# Fitting a minibinder to an endolysin

The target is an endolysin, and the site in question poses a problem of mixed chemistry. Tyrosine rings and small aliphatic side chains lie among arginines, glutamates and exposed backbone groups. A binder must cover the nonpolar patches while giving any polar group it buries a partner to replace the water it displaces.

Target sequence: MAVVSEKTAGGRNVLAFLDMLAWSEGTSTIRGSDNGYNVVVGGGLFNGYADHPRLKVYLPRYKVYSTAAGRYQLLSRYWDAYRESLALKGGFTPANQDLVALQQIKERRALADIQAGRLADAVQKCSNIWASLPGAGYGQREHSLDDLAAHYLAAGGVLS

Starting binder, 64 residues: MKVILKAEYKNGTVLLKEIKFPTHFAELKFIELASKYSSEPFKVYVTIVDDDGNIISEELYFEN

Modelled complex:
């Protein structure tokens, strides 16, 4: 479950959407993790939230290194950018991870869709941020909208 | 913020792309585009620029 308050997120639907994203990215499902917040790409765990772990993990399929980490799999270079633009205090804490994800949702103009229960529209708008969403088109496994909706509902989201 | 992808070829040719929404997979698609554009060896750089035009980071992401 996301750690930011319902008020900070902008409602119960937004919290449920964050929980759906964590499931979709495969982080909240990792046994022994801190609800996905301490997950490194590839499924390993990191210790402590003082900073982004910045661990480079080689992805042989793509022949590049990735630093994706945390509940929503944020790259270290984008953590640096959002930390600056949002003037975030403290480290790569669970709360700050949620705030960055919320900012990404707002930038995609999906926040109002989520609040209104228009899940399909929100997922489509966010699909270029999180590759596991349907319509991303990056060649990675994509979850169906029905599976995403099931997890969103289970997390307390409401559909319109 | 703004994300600028640059493919720099051995012969000095440069291919540029701006991404409005940062995603790792858009960067991977750019590498694919650059490899199809020319058979010359190339490097891909990722530059992040804030809203004031300041460079936040600049990284060599790929080379062949």

All structures and binding effects here are model predictions, and experiments might show otherwise.

The binder meets the target with its N-terminus, a loop leading into its first helix, the helix itself and several strands. Each trial makes one or two changes to the best design so far and is judged against it.

## The loop, the helix and the neighboring strand

Trial 1 makes T23S/S35R, and predicted binding is improved. In the binder's loop, T23 packs against target N128 and I129 and hydrogen-bonds to the N128 backbone. The smaller S23 gives up the packing, keeps that bond and adds one from its own backbone to target Y78. On the helix, S35 has no lasting contact, whereas the long R35 reaches the backbone of target Y62 and K63, a natural role for a side chain rich in hydrogen-bond donors. Either change could be responsible, and both are carried forward.

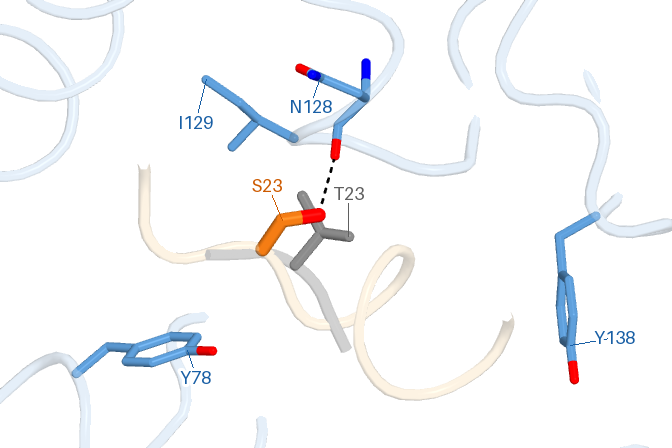
T23S is shown near target Y78, N128, I129 and Y138, with the old side chain in gray, the new one in orange and target residues in blue. In every panel, a dashed line is a polar contact in that particular model; the description keeps to bonds found in a majority of the models.

Trial 2, I31E, is predicted to weaken binding greatly. Binder I31 rests on target V64, while the glutamate only grazes V64 and K63, and binder R35 loses its backbone bonds. A carboxylate is probably a poor cover for valine, even with a lysine nearby. I31 stays.

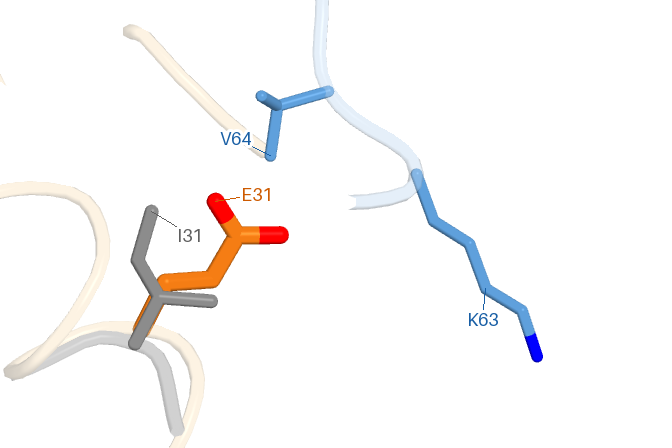
I31E is shown beside target K63 and V64.

In trial 3, F62D gives a poorer predicted binder. The ring of binder F62, on the fourth strand, also lies against target V64, and the short aspartate hardly reaches it. This valine again seems to prefer nonpolar company, and F62 is retained.

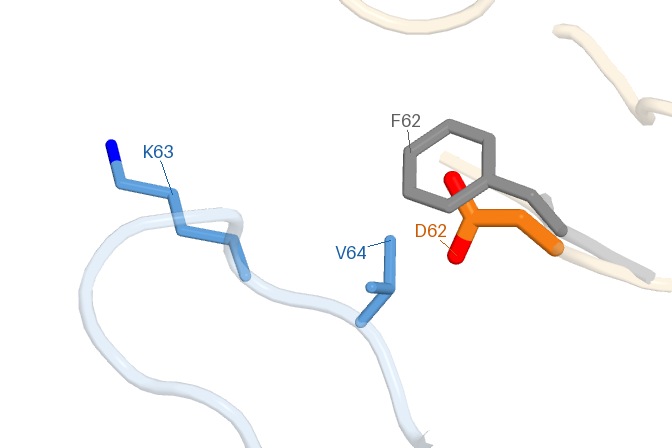
F62D is shown with target K63 and V64.

Trial 4 combines F21Y/E27K and is strongly disfavored by the calculation, which finds no reliable bound arrangement. Before the change, binder F21 packs on target R108, and binder E27 forms a salt bridge with target R77 while hydrogen-bonding to and packing against Y78. Placing a positive lysine by that arginine is the likelier problem, though the trial cannot separate the two changes. Neither is kept.

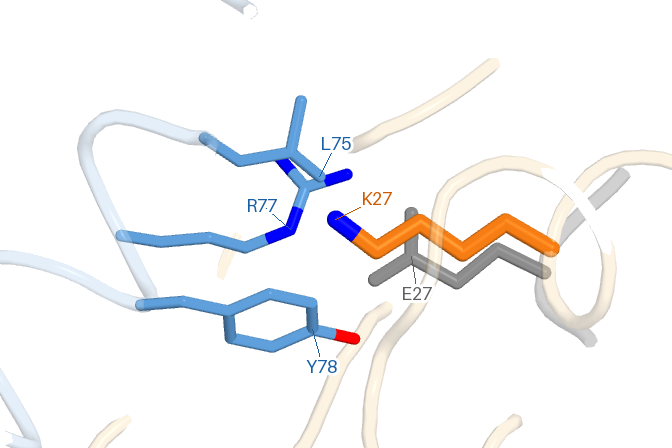
E27K is laid onto the earlier design's pose, near target L75, R77 and Y78.

With P22L, trial 5 is predicted to strengthen binding. Proline and leucine at this loop position both lie against target Y78 and Y82. Leucine may fill the space by the rings better, or let the loop settle differently. Nearby, binder H24 trades its hydrogen bond to target S66 for one from its backbone to Y78, while binder M1 reaches target S85 and binder L28 regains target V64. This becomes the best design so far.

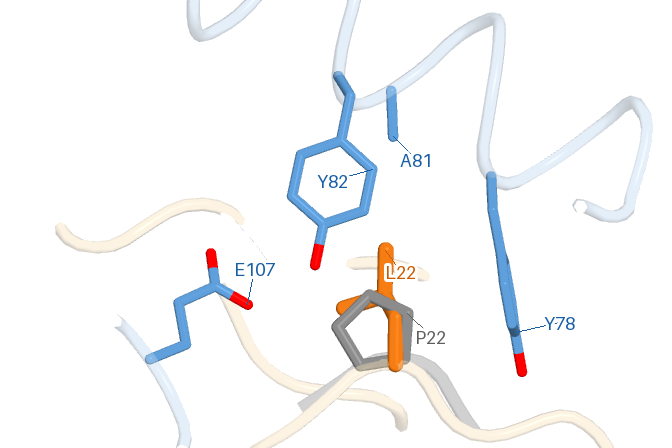
P22L is shown among target Y78, A81, Y82 and E107.

Trial 6 introduces L22Q/H24F, which is expected to hurt. Binder Q22 gains a hydrogen bond to target Q104 and touches L75 and Y78, but leaves Y82. Binder F24 meets target Y62, giving up the histidine's contact with L75 and its backbone bond to Y78. Binder S23 loses its bond to Y78 too. The new contacts apparently do not repay this disturbance of the loop, and both changes are dropped.

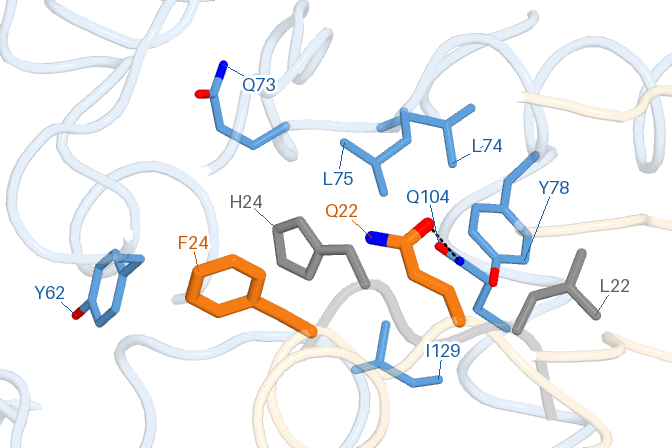
L22Q/H24F is shown with target Y62, L75, Y78 and Q104.

Predicted binding is essentially unchanged in trial 7, L28I/Y61F. Binder I28 still covers target Y62 and V64, though it no longer meets Y138. Binder F61 stays against target R77 but lacks the tyrosine's contact with V64 and its hydrogen bond to the Y65 backbone. Those contacts look dispensable, unless the changes offset each other. The design keeps L28 and Y61.

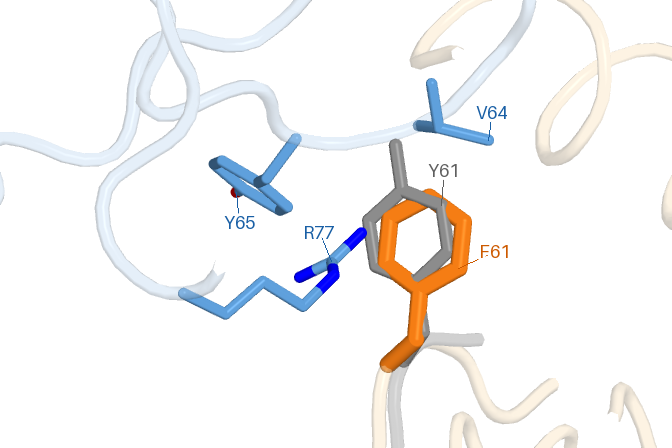
Y61F is shown with target V64, Y65 and R77.

Trial 8, F21W, also leaves predicted binding about the same. Like the phenylalanine, binder W21 packs against target R108, N128 and I129, and it adds a hydrogen bond to the N128 backbone. A new bond need not be a net gain, since its partners must give up bonds to water. F21 remains.

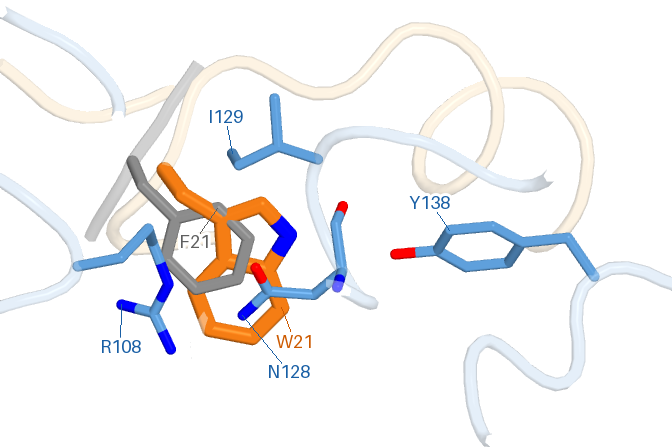
F21W is shown near target R108, N128 and I129.

## Around target R77 and Y78

In trial 9, E27M sharply reduces predicted binding, and the model cannot place the binder with confidence. Methionine is long enough to stand in for binder E27, but it cannot form the salt bridge to target R77 and is a poor hydrogen-bond partner for Y78. With trial 4, this suggests that the carboxylate anchors the interface. E27 is kept.

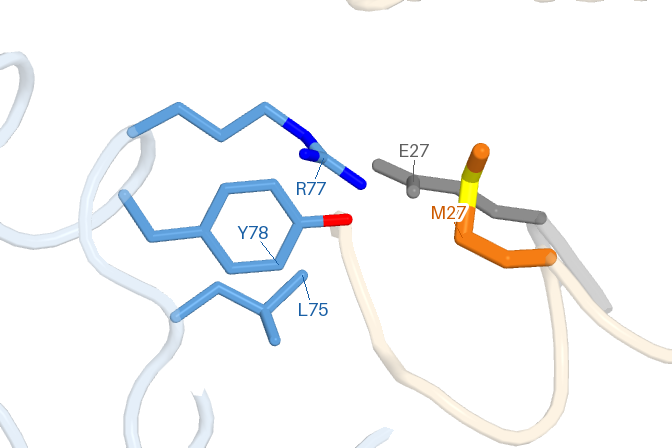
E27M is laid onto the earlier design's pose, with target L75, R77 and Y78.

The pair M1N/H24Q in trial 10 is disfavored by the calculation. Binder M1 lies across target A81, Y82 and S85, which the shorter, polar asparagine only brushes. Binder Q24 preserves the histidine's contacts with target L75 and Y78 and adds a hydrogen bond to the Q73 backbone. Lost packing at the N-terminus is a plausible cause, but it is not tested alone, and neither change is adopted.

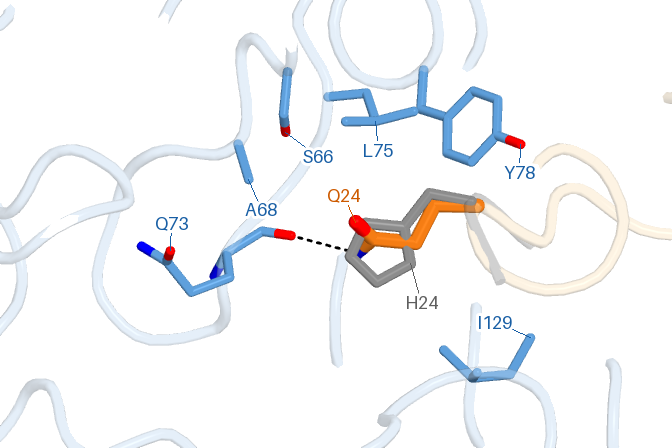
H24Q is shown with target Q73, L75 and Y78.

Trial 11, L28K, yields a much poorer predicted binder. Binder L28 sits among target Y62, V64 and Y138. The lysine leaves them all and makes only glancing contact with target G137, as the whole binder shifts and its M1 and L22 come off target Y82. Since isoleucine is tolerated in trial 7, the likely difficulty is a charge in a nonpolar patch. L28 stays.

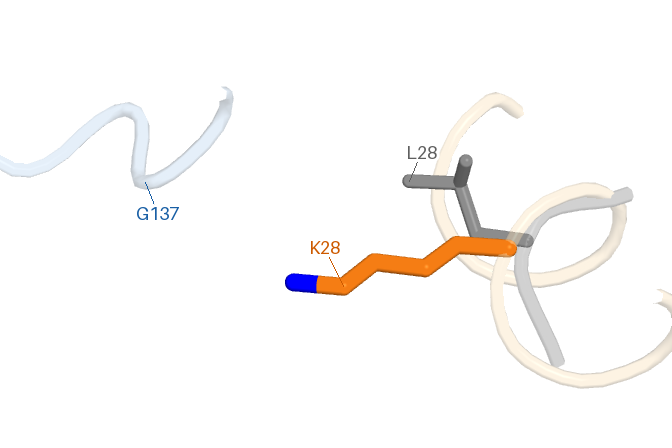
L28K is shown near target G137, with the old binder laid onto the new pose.

V46Y, in trial 12, is expected to hurt considerably. Both side chains pack against target R77 from the binder's third strand. With tyrosine, however, binder E59 loses its salt bridge to that arginine, and binder Y61 loses hold of target V64 and Y65. The large ring may crowd its neighbors around R77, and the valine is retained.

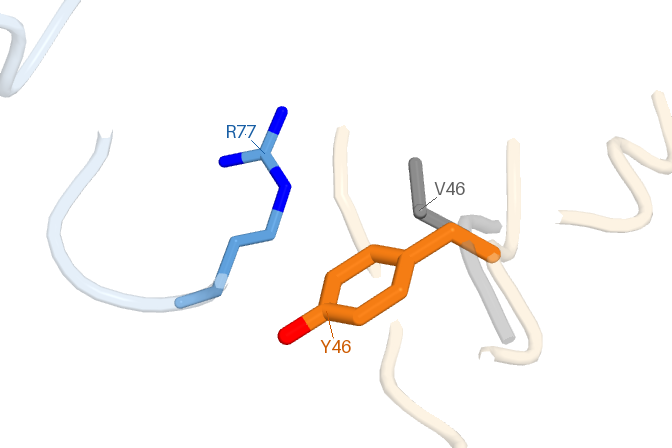
V46Y is shown against target R77.

Trial 13 makes E59K, and predicted binding falls steeply. Binder E59 forms a salt bridge with target R77, whereas the lysine finds no stable partner. Reversing the charge removes an attraction and probably adds repulsion. The result fits trial 12, where the same bridge disappears, and E59 stays.

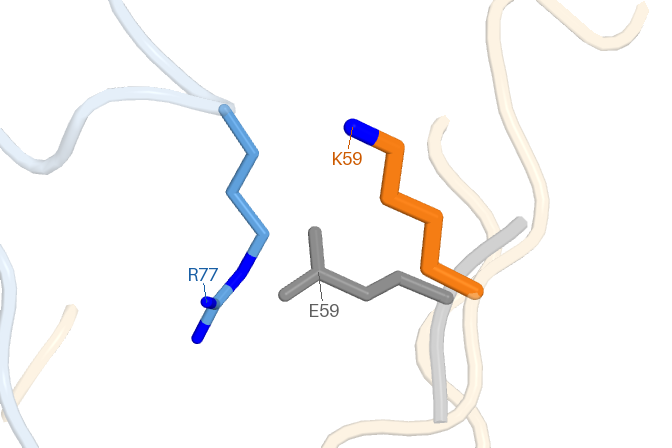
E59K is shown with target R77.

## The edges of the interface

Trial 14 pairs M1D/R35E and is predicted to weaken binding markedly. Binder D1 abandons the methionine's packing on target A81, Y82 and S85 and puts a negative charge near target E84, which binder D50 now approaches too. Binder E35 loses the arginine's bonds to the backbone of target Y62 and K63, as expected if those bonds need a donor. Either change could be costly, and both are discarded.

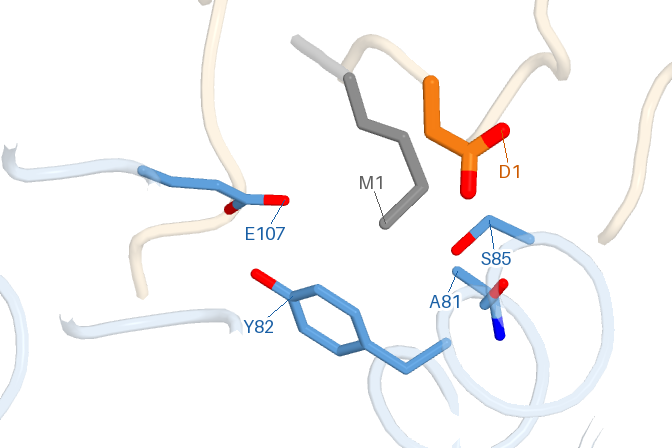
M1D is shown near target A81, Y82, S85 and E107.

## The start of the helix

For F25Y/E27D in trial 15, predicted binding is reduced. Binder Y25 keeps the phenylalanine's contacts with target A131 and Y138 and extends to Y62 and Q140. Binder D27 preserves the salt bridge to target R77 and the hydrogen bond to Y78, but no longer packs on that ring. The backbones of binder S23 and H24 also lose their bonds to Y78. The shorter acid may pull this region out of position, although the tyrosine could contribute. The pair is not carried forward.

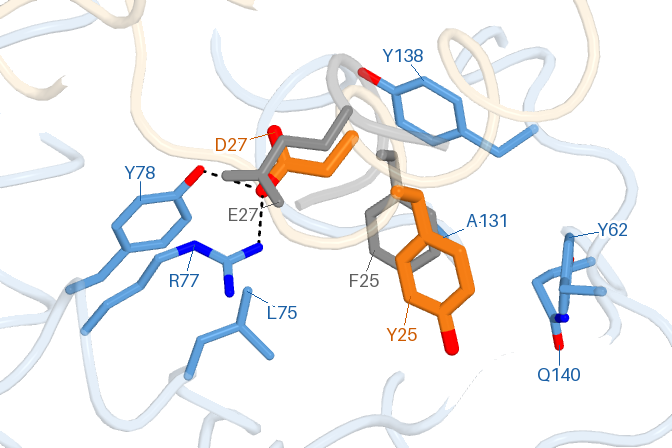
F25Y/E27D is shown with target Y62, R77, Y78, A131, Y138 and Q140.

The calculation disfavors S23N in trial 16. Binder N23 keeps the serine's bonds to target Y78 and N128, and it also touches and hydrogen-bonds to Y138, while binder E27 loses its packing on Y78. The contacts do not clearly explain the decline, though a larger side chain may fit this turn less well. S23 remains.

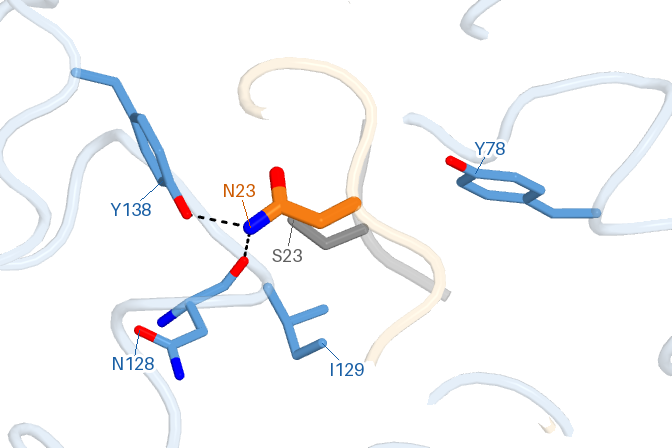
S23N is shown among target Y78, N128, I129 and Y138.

Trial 17, H24E, gives a better predicted binder. Binder E24 maintains the histidine's packing on target L75 and backbone bond to Y78, and adds a hydrogen bond to target S66. A carboxylate is a good acceptor for a serine hydroxyl, and a negative charge often stabilizes the start of a helix, so either effect may help. The gain comes even though binder Y61 lets go of target V64 and Y65. This is now the best design so far.

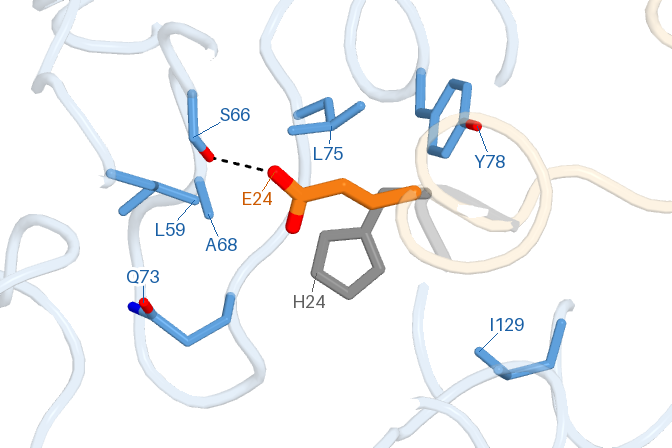
H24E is shown with target S66, L75 and Y78.

In trial 18, E24Y is expected to hurt badly. Binder Y24 makes the same contacts with target S66, L75 and Y78 as the glutamate, so they do not account for the result. The lost charge or the added bulk may matter more than the mere presence of a bond to S66. E24 is kept.

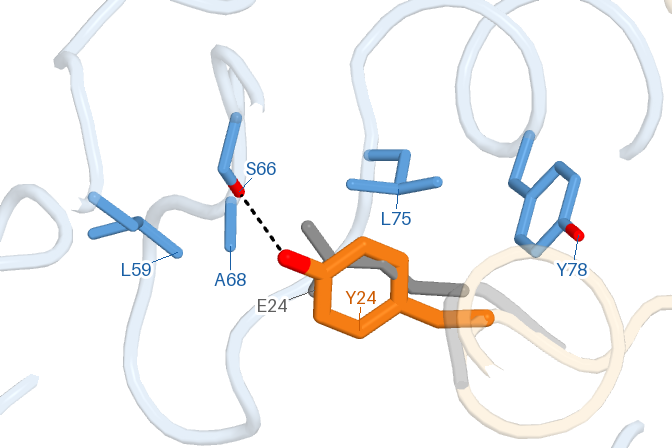
E24Y is shown with target S66, L75 and Y78.

Trial 19 makes S23D/A26Q, which the calculation strongly disfavors. Binder D23 gains a salt bridge to target R108 and packs on N128, but loses the serine's bond to the N128 backbone. Binder Q26, like the alanine, scarcely meets target Y138. Meanwhile binder F21 comes off N128, and binder E24 loses its bond to target S66. The new salt bridge may come at the cost of the loop's fit, but the blame cannot be assigned to one change. Neither is adopted.

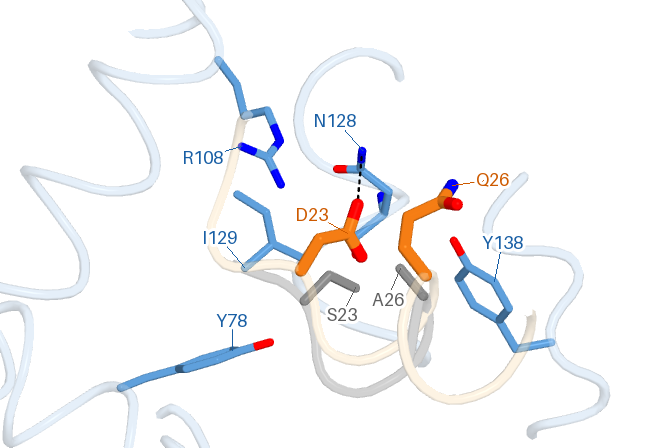
S23D/A26Q is shown with target Y78, R108, N128, I129 and Y138.

## What this target wants from a binder

The best design overall comes from trial 17 and carries P22L/T23S/H24E/S35R. It is a far better predicted binder than the starting design, with a confidently modelled interface.

Final sequence: MKVILKAEYKNGTVLLKEIKFLSEFAELKFIELARKYSSEPFKVYVTIVDDDGNIISEELYFEN

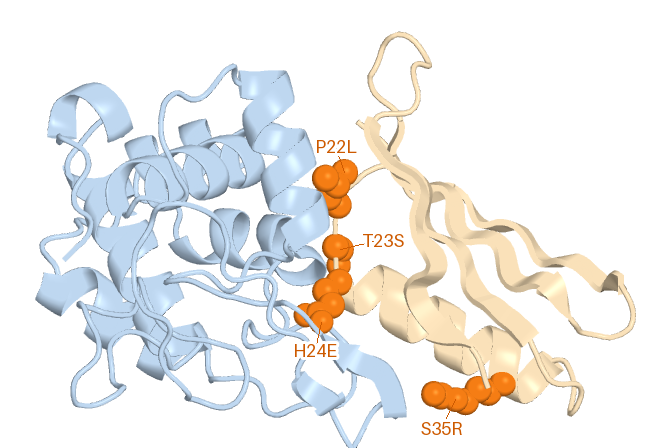
The whole final complex is shown with the target in pale blue, the binder in pale orange and the side chains that differ from the start as orange spheres.

The predictions favor an interface centered on target R77 and Y78. Binder E27 engages both, and binder E59 offers R77 another carboxylate, with a compact valine at binder position 46 leaving room beside it. In the binder's loop and first helical turn, they favor leucine at 22 against target Y78 and Y82, a small serine at 23 bonding to the target N128 backbone, and glutamate at 24 facing target S66.

Around this center, the calculation prefers nonpolar cover, with binder L28, I31 and F62 over target V64 and its surroundings. Binder M1 on the A81 and Y82 patch and binder R35 along the target backbone also look useful, though each is tested only alongside another change. Binder position 21 accepts phenylalanine or tryptophan, and the conservative pair L28I/Y61F is tolerated.

The predictions argue against removing or reversing the negative charges beside target R77, putting charges on the nonpolar patch around target V64, and placing tyrosine at binder position 24 or 46. They also give little reason to pursue an extra hydrogen bond or salt bridge at the expense of the existing fit around target Y78.